Interviewer: The target is a phasin family protein from Desulfuromonadaceae, possibly just one domain: MQEENEPKTEKKSNIEEMWNTALKTTQDTVKSLVRPATCYVQAAQKKIELTILSRKIAMAQSDLGKRIDQARDNQVANVFEDAEVKAALETLDPLKKTAAKLKEEIDNLQNQVCPAPPEDNEPKA

The starting binder is this nanobody: QVQLQESGGGLVQAGGSLRLSCAASGNPFLIRSIGWYRQAPGKEREFVAAIIAEDYIDYADSVKGRFTISRDNAKNTVYLQMNSLKPEDTAVYYCASLYGGYWGQGTQVTVSS

The predicted pose of the binder on its target:
């Protein structure tokens, strides 16, 4: 089936779908919260951000693999000295650092006691 | 109520420039992760650009090199600088936040040939 003509690729649709899915997920998360304390919404946002970065990391890792393979095909003696391999690593390394920082921030938010909003039945008047 | 407000749209000739603003009221987390979208008549809304977390930025291929997204935390505002505008850029432009999934009301951009 796919060996006939190379079917068209729609990579722009994949990027757009990722962002649209992120917005839908955050909307659904907020709607499902009984008492949306700020810390819960912040944690949900950071988890979605981490999901986006994780997908970008996977794409950057795939690109790195392609660049290494191309450098070998071009008979580069040391593939890690290839300019495109170096550029791919310079893209990937900061993404991994940012994702690690996000994971730490999420863990810190989840270790905080996000107080449930005070019960409405608490007598005040 | 949490709100995002777009502004800066208008009528411009092809090749011209506009800067759109997405201003958030009162909550700095609204602008931490902002996406710009656009919708032309009779078409589905499509992604344009996003700034996420501290400074991760992504663009649709159709606008790369022409559009620039930026954030001013002091003004609680995200900007979309649009250069080298084409008639195909004509649309209502919306901003949306990953904080709660809120959308702005939209601002019309019309690029005449």
């Amino acid at each position: 089936m796919q060996e006939e003509n190379e079917p068209k690729t729609e990579k722009k649709s994949n990027i757009e779908e990722m962002w649209n899915t992120a917005l839908k997920t955050t909307q659904d998360t907020v709607k499902s919260l009984v008492r949306p304390a700020t810390c819960y919404v912040q944690a949900a946002q950071k988890k979605i951000e981490l999901t986006i970065l994780s997908r970008k990391i996977a794409m950057a890792q795939s690109d790195l693999g392609k660049r290494i393979d191309q450098a070998r095909d071009n008979q580069v003696a040391n593939v890690f000295e290839d300019a495109e391999v170096k550029a791919a690593l310079e893209t990937l390394d900061p993404l991994k650092k940012t994702a690690a920082k996000l994971k730490e921030e999420i863990d810190n938010l989840q270790n905080q006691v996000c107080p449930a909003p005070p019960e409405d039945n608490e007598p005040k008047a | 109520q949490v709100q995002l407000q777009e502004s800066g749209g208008g009528l411009v000739q092809a090749g011209g420039s506009l800067r759109l603003s997405c201003a958030a009221s009162g909550n700095p987390f609204l602008i931490r992760s902002i996406g710009w979208y656009r919708q032309a008549p009779g078409k589905e809304r499509e992604f344009v650009a996003a700034i996420i977390a501290e400074d991760y930025i992504d663009y649709a291929d159709s606008v790369k090199g022409r559009f620039t997204i930026s954030r001013d935390n002091a003004k609680n505002t995200v900007y979309l600088q649009m250069n080298s505008l084409k008639p195909e850029d004509t649309a209502v432009y919306y901003c949306a936040s990953l904080y709660g999934g809120y959308w702005g009301q939209g601002t019309q951009v019309t690029v005449s040939s």

Where do they meet?

Designer: On a helical surface. With each chain numbered sequentially, the binder's framework and CDR3 cover target W19 and L23, CDR1 faces E49, and CDR2 reaches K56 and L95. All structures and binding effects here are computed predictions rather than measurements.

Interviewer: Substitutions are all in the binder. What does E54G do?

Designer: Predicted affinity increases, making this the working design. CDR2 gives up a salt bridge to target K101, and binder 56 loses a hydrogen bond to K56, but neighbouring D55 gains one to target T98. Glycine may let the loop settle differently.

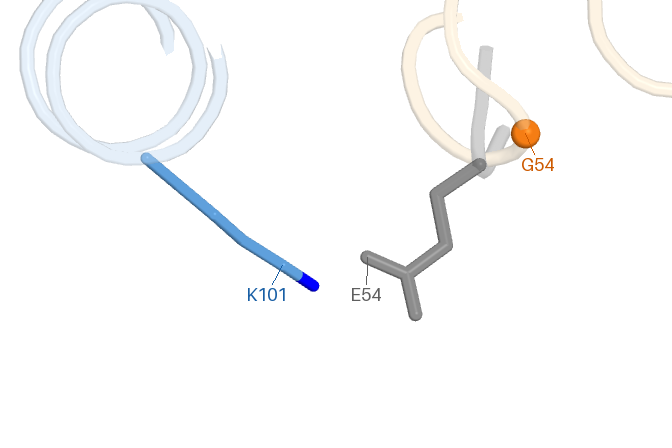
E54G near target K101, with the old side chain gray, the new orange and target residues blue. These views use one predicted model apiece and draw its polar contacts as dashes; the discussion ignores those that don't recur across predictions.

Interviewer: And Y56G, also in CDR2?

Designer: It is predicted to bind much more weakly. The tyrosine lies against target L53, K56 and L95, while glycine makes no lasting contact, presumably leaving that largely nonpolar patch uncovered.

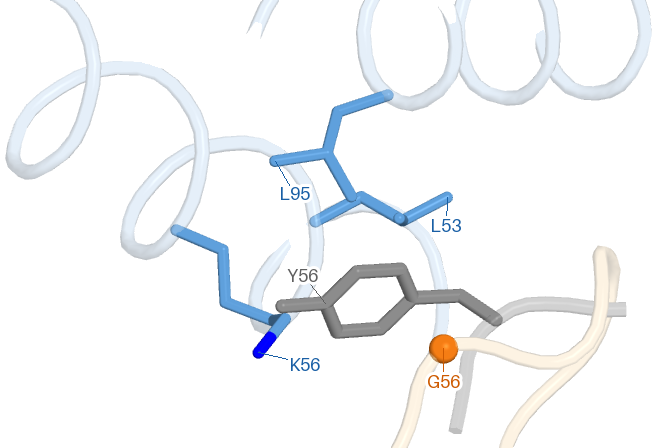
Y56G with target L53, K56 and L95.

Interviewer: What about G101D in CDR3?

Designer: The design ranks lower. Glycine's backbone hydrogen-bonds to target Q27, whereas aspartate only grazes Q27 and K31. Binder R32 and S33 also lose packing on target E49, suggesting a wider shift.

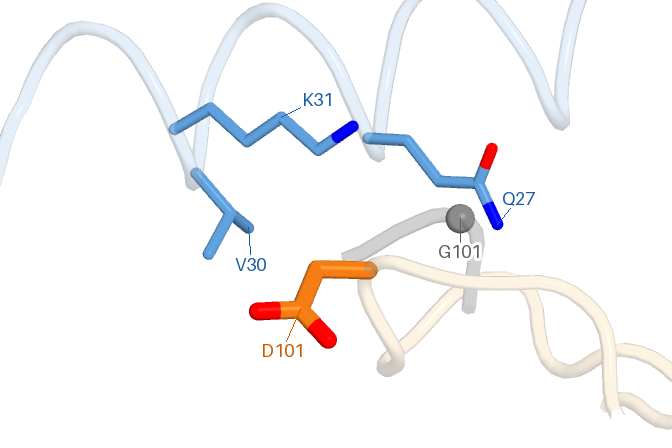
G101D by target Q27, V30 and K31, with the old binder superimposed on the new pose.

Interviewer: How does L98I fare?

Designer: The modelled interaction gets far weaker, with no reliable pose. This CDR3 leucine nestles among target W19, A22, L23 and I48, its backbone bonding to T26. Isoleucine is equally hydrophobic but branches nearer the backbone, so shape probably matters.

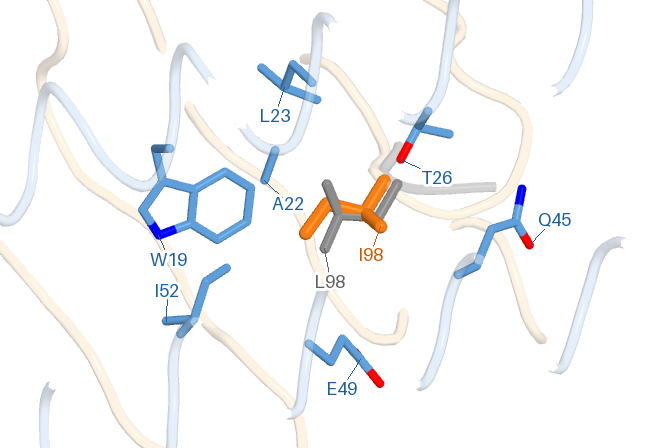
L98I with target W19, A22, L23 and T26.

Interviewer: Next door, Y99Q?

Designer: Predicted affinity drops sharply, and the binder's placement becomes uncertain. The tyrosine rests on target V41 and Q45. Glutamine can hydrogen-bond, but may be no replacement for a broad aromatic face.

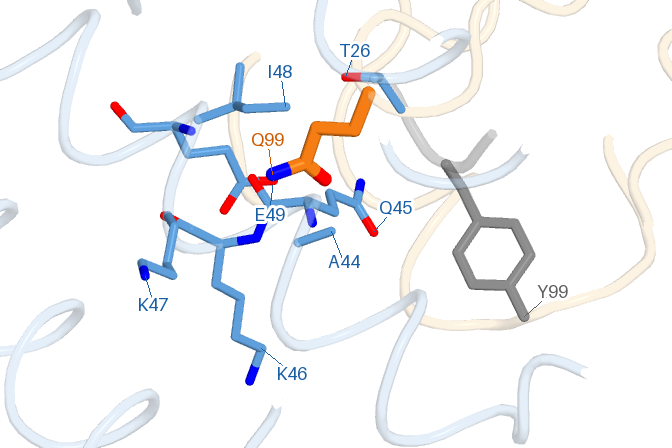
Y99Q near target Q45, K46 and E49, overlaid on the earlier pose.

Interviewer: What happens with S33A/A50L/S97L?

Designer: It ranks far lower and has no dependable pose. Alanine removes the CDR1 hydroxyl that bonds to target E49. The leucines add bulk where A50 meets target W19 and S97 brushes L23. Any of the three could be responsible.

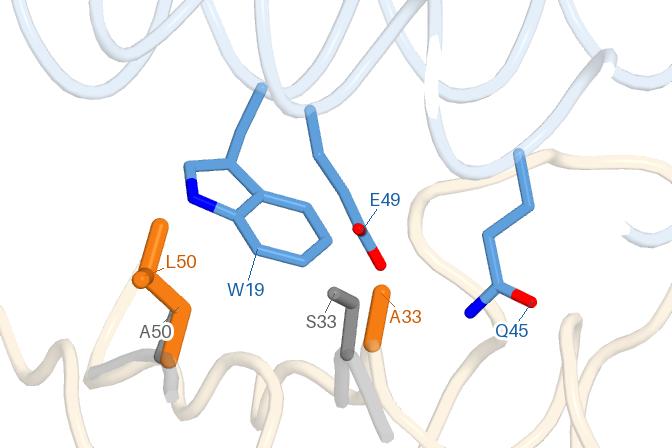
S33A/A50L with target W19, Q45 and E49, placed on the earlier pose.

Interviewer: And L98R?

Designer: Binding is predicted to be much weaker, and the docking is unreliable. Arginine brings a charge to leucine's nonpolar spot by target A22, L23 and I48. Taken with L98I, this suggests the site selects for both shape and hydrophobicity.

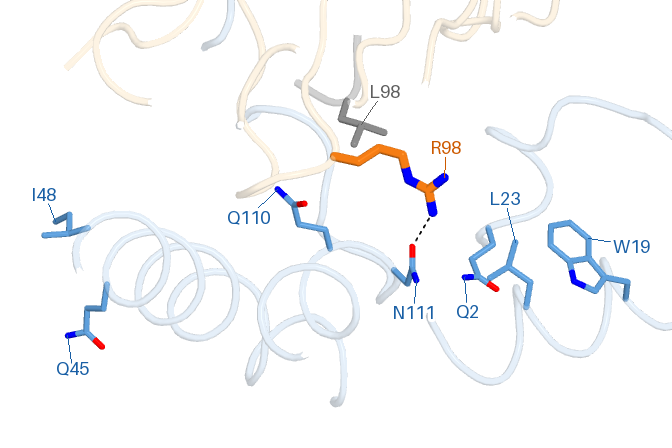
L98R with target residues including W19, L23 and I48.

Interviewer: What of D58S/Y59R/S97V?

Designer: The modelled interaction weakens greatly, leaving the pose in doubt. In CDR2, D58 touches target I15 and forms a salt bridge with K56, which serine cannot keep. Binder Y59 and S97 hardly reach the target, so the lost charge is a plausible but unisolated cause.

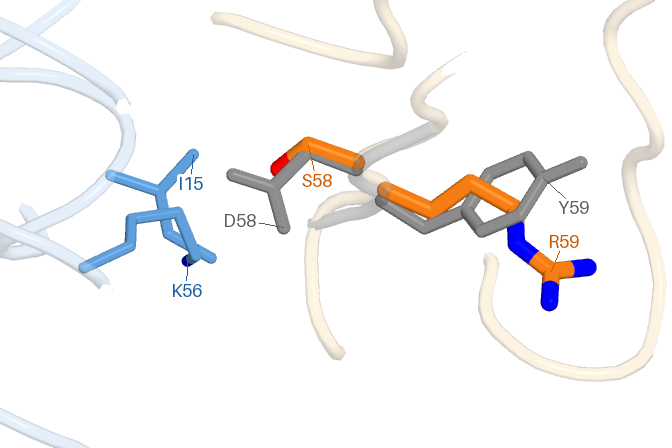
D58S/Y59R with target I15 and K56, mapped onto the earlier pose.

Interviewer: How about F29S/I34V/Y56I?

Designer: This is predicted to bind more tightly and becomes the working design. Isoleucine keeps the tyrosine's packing on target L53, K56 and L95 and adds T98. In CDR1, S29 trades phenylalanine's contact with target Q42 for a backbone hydrogen bond to Q45, while V34 makes no steady contact. The gain belongs to the set.

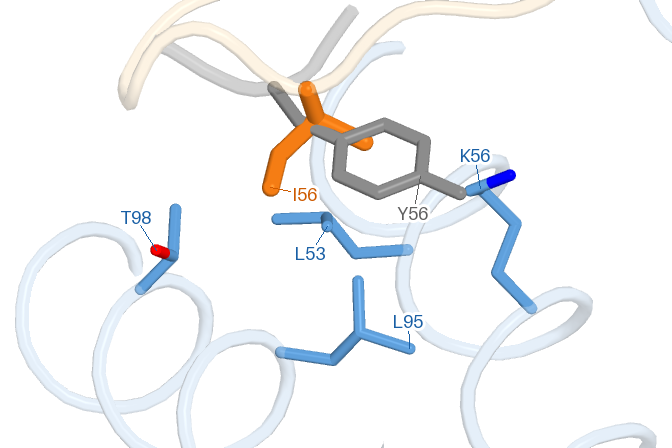
Y56I with target L53, K56, L95 and T98.

Interviewer: Then A96L/G100Q/Y102L in CDR3?

Designer: It ranks much lower, without a trustworthy pose. Binder A96 sits against target L23, G100 skims T26 and V30, and Y102 just reaches V30. Enlarging the two small residues may crowd the helix or reshape the loop.

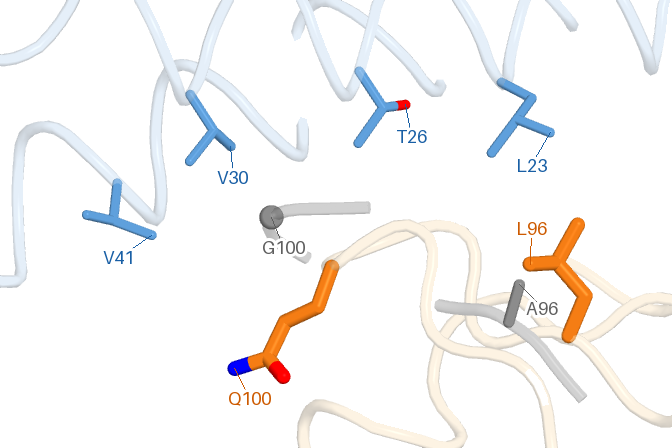
A96L/G100Q with target L23, T26, V30 and V41.

Interviewer: What does D58V do alone?

Designer: Predicted affinity falls steeply, and no clear pose emerges. Valine might still touch target I15, but it can make neither aspartate's salt bridge to K56 nor its hydrogen bond to W19. That points to the carboxylate as important.

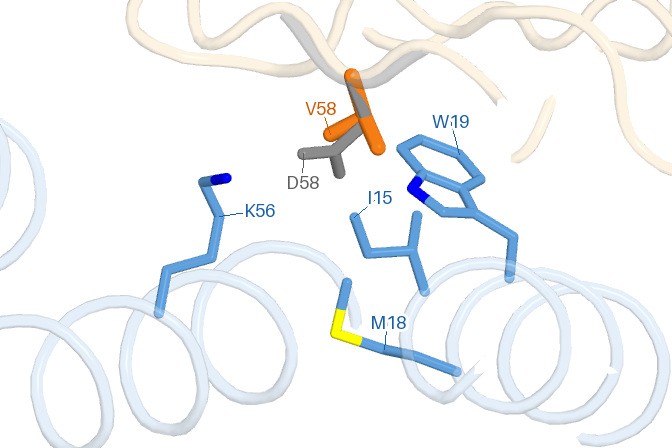
D58V with target I15, W19 and K56, shown on the earlier pose.

Interviewer: And R32I/D58T/Y59L?

Designer: The design is predicted to bind far more weakly, in no well-defined position. It removes salt bridges in two loops, from binder R32 to target E49 and E105, and from D58 to K56. Y59 only brushes target I15. Arginine's own contribution cannot be separated out.

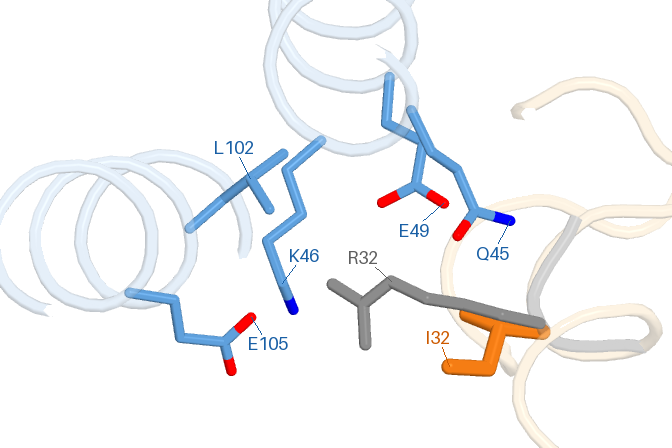
R32I with target K46, E49 and E105, superimposed on the earlier pose.

Interviewer: Where does A50S/S97F/Y102W land?

Designer: It ranks lower. S50 adds a hydrogen bond to target W19, and W102 packs on Q27, while F97 scarcely meets L23. Meanwhile binder S29 loses its bond to target Q45, and R32 its packing on Q45 and E49. The contacts alone don't settle why it slips.

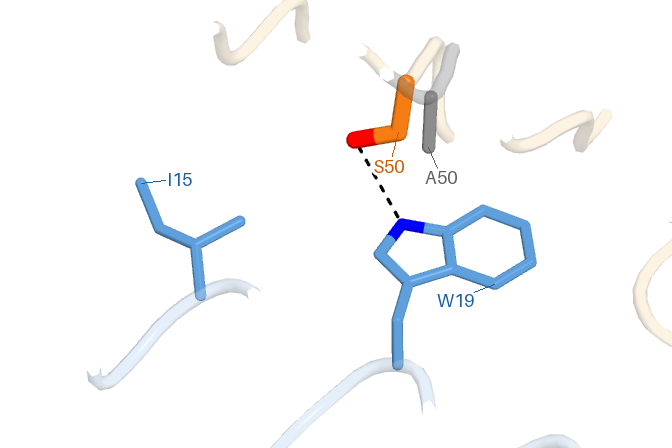
A50S with target I15 and W19.

Interviewer: What about Y99G/G101K/Y102I?

Designer: The modelled interaction gets much weaker, and the pose cannot be trusted. Glycine strips away the ring lying on target V41, Q42 and Q45. Lysine replaces the glycine bonded to Q27, and position 102 has little contact to lose. Earlier single substitutions make both 99 and 101 suspects.

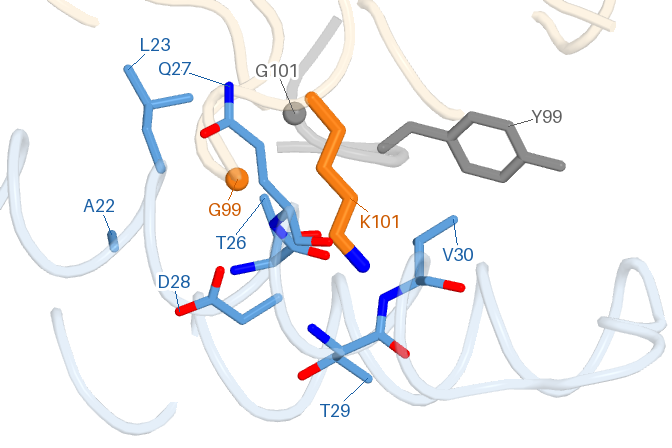
Y99G/G101K near target L23, T26 and Q27, laid over the earlier pose.

Interviewer: And A50I/I52L/I57P in CDR2?

Designer: Predicted affinity increases, and this is now the working design. I50 offers target W19 a larger nonpolar surface, L52 keeps W19 and adds L53, and P57 grazes K56. Framework Y37 gains packing and a hydrogen bond with W19, and binder A53's backbone bonds to E49. A snugger fit around the tryptophan may outweigh the contacts S29 and R32 lose around target Q45.

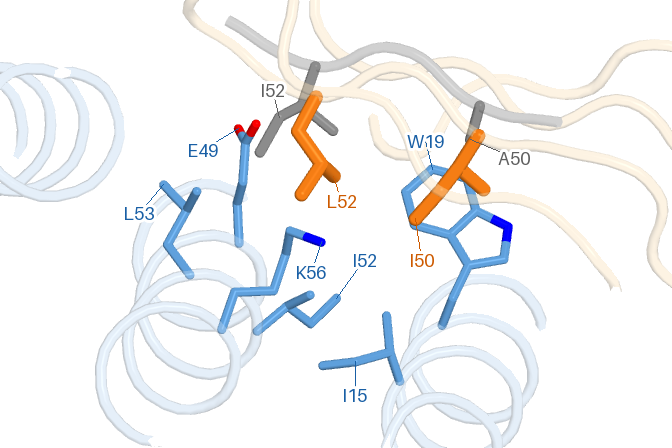
A50I/I52L with target W19, E49 and L53.

Interviewer: How does S33D/G54E/I56L do?

Designer: It ranks far lower, with its placement unresolved. Aspartate puts a negative charge where serine bonds to target E49, so repulsion is plausible. The design also restores the glutamate at 54 and reshapes the side chain on target K56, L95 and T98.

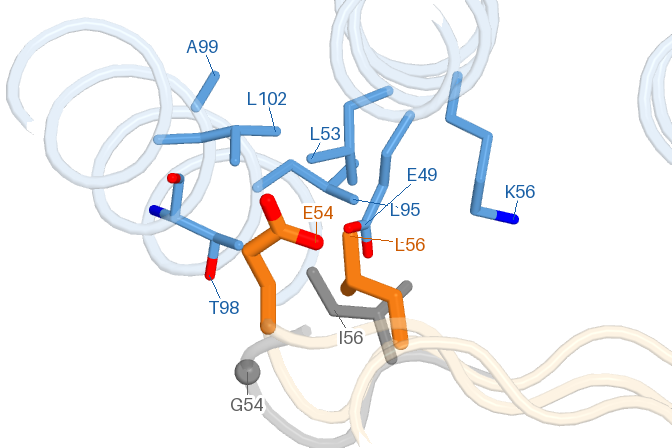
G54E/I56L with target K56, L95 and T98, set on the earlier pose.

Interviewer: And I56L/D58Q/Y99A?

Designer: Predicted affinity decreases greatly, with no convincing pose. Glutamine lacks the charge to pair with target K56, and alanine removes a tyrosine that now packs on Q45 and K46 and hydrogen-bonds to E49. Those losses could suffice, so leucine's effect at 56 stays unclear.

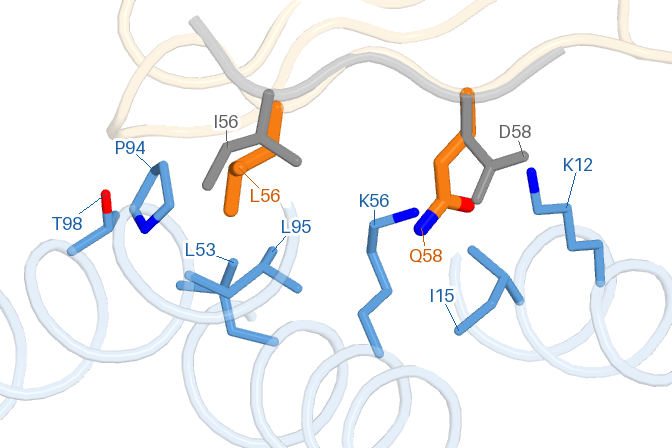
I56L/D58Q with target I15, K56 and L95, drawn on the earlier pose.

Interviewer: What about V34M/I50A/L52I?

Designer: The modelled interaction becomes far weaker. Positions 50 and 52 return to their starting residues and still touch target W19, while M34 has no steady contact. Binder S33 and Y37 lose packing on W19, although D58 gains some. This fits the idea that I50 and L52 help seat the tryptophan, but methionine could also contribute.

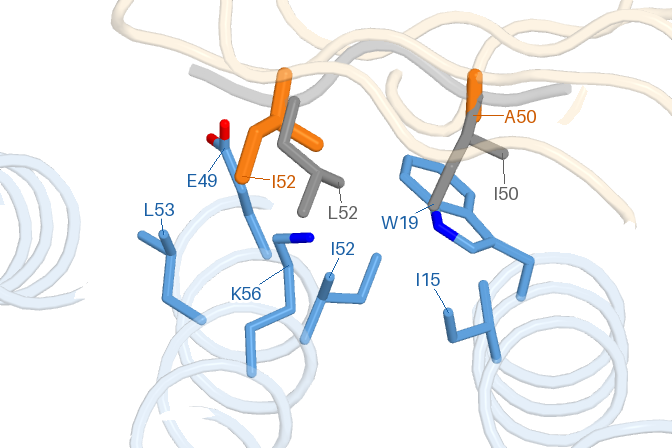
I50A/L52I with target W19, L53 and K56.

Interviewer: Which design is best overall?

Designer: The one carrying F29S/I34V/A50I/I52L/E54G/Y56I/I57P. It ranks far higher than the start, with moderate confidence in its predicted interface: QVQLQESGGGLVQAGGSLRLSCAASGNPSLIRSVGWYRQAPGKEREFVAIILAGDIPDYADSVKGRFTISRDNAKNTVYLQMNSLKPEDTAVYYCASLYGGYWGQGTQVTVSS

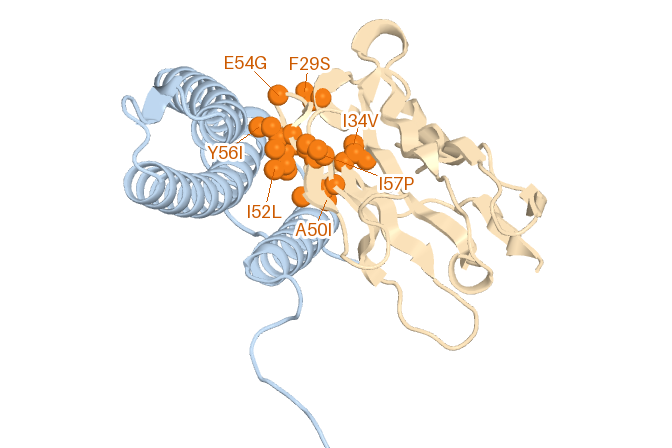
The final complex, target pale blue and binder pale orange, with side chains that differ from the start as orange spheres.

Interviewer: So what does this target want from a binder?

Designer: The predictions favor a close, mostly hydrophobic fit around target W19 and L23, supplied by binder Y37, F47, I50, L52, A96, L98 and W103. Position 56 needs a side chain covering target K56 and L95, as isoleucine does. Around that core, they favor aspartate at 58 for target K56, tyrosine at 99 beside Q45, and glycine at 54 and 101. R32 and S33 complement target E49, though neither is tested alone.

They argue against isoleucine or arginine at 98, losing the charge at 58 or the ring at 99, and cutting 56 down to glycine. More tentatively, avoid an acid facing target E49 and extra bulk at binder 96, 97 and 100.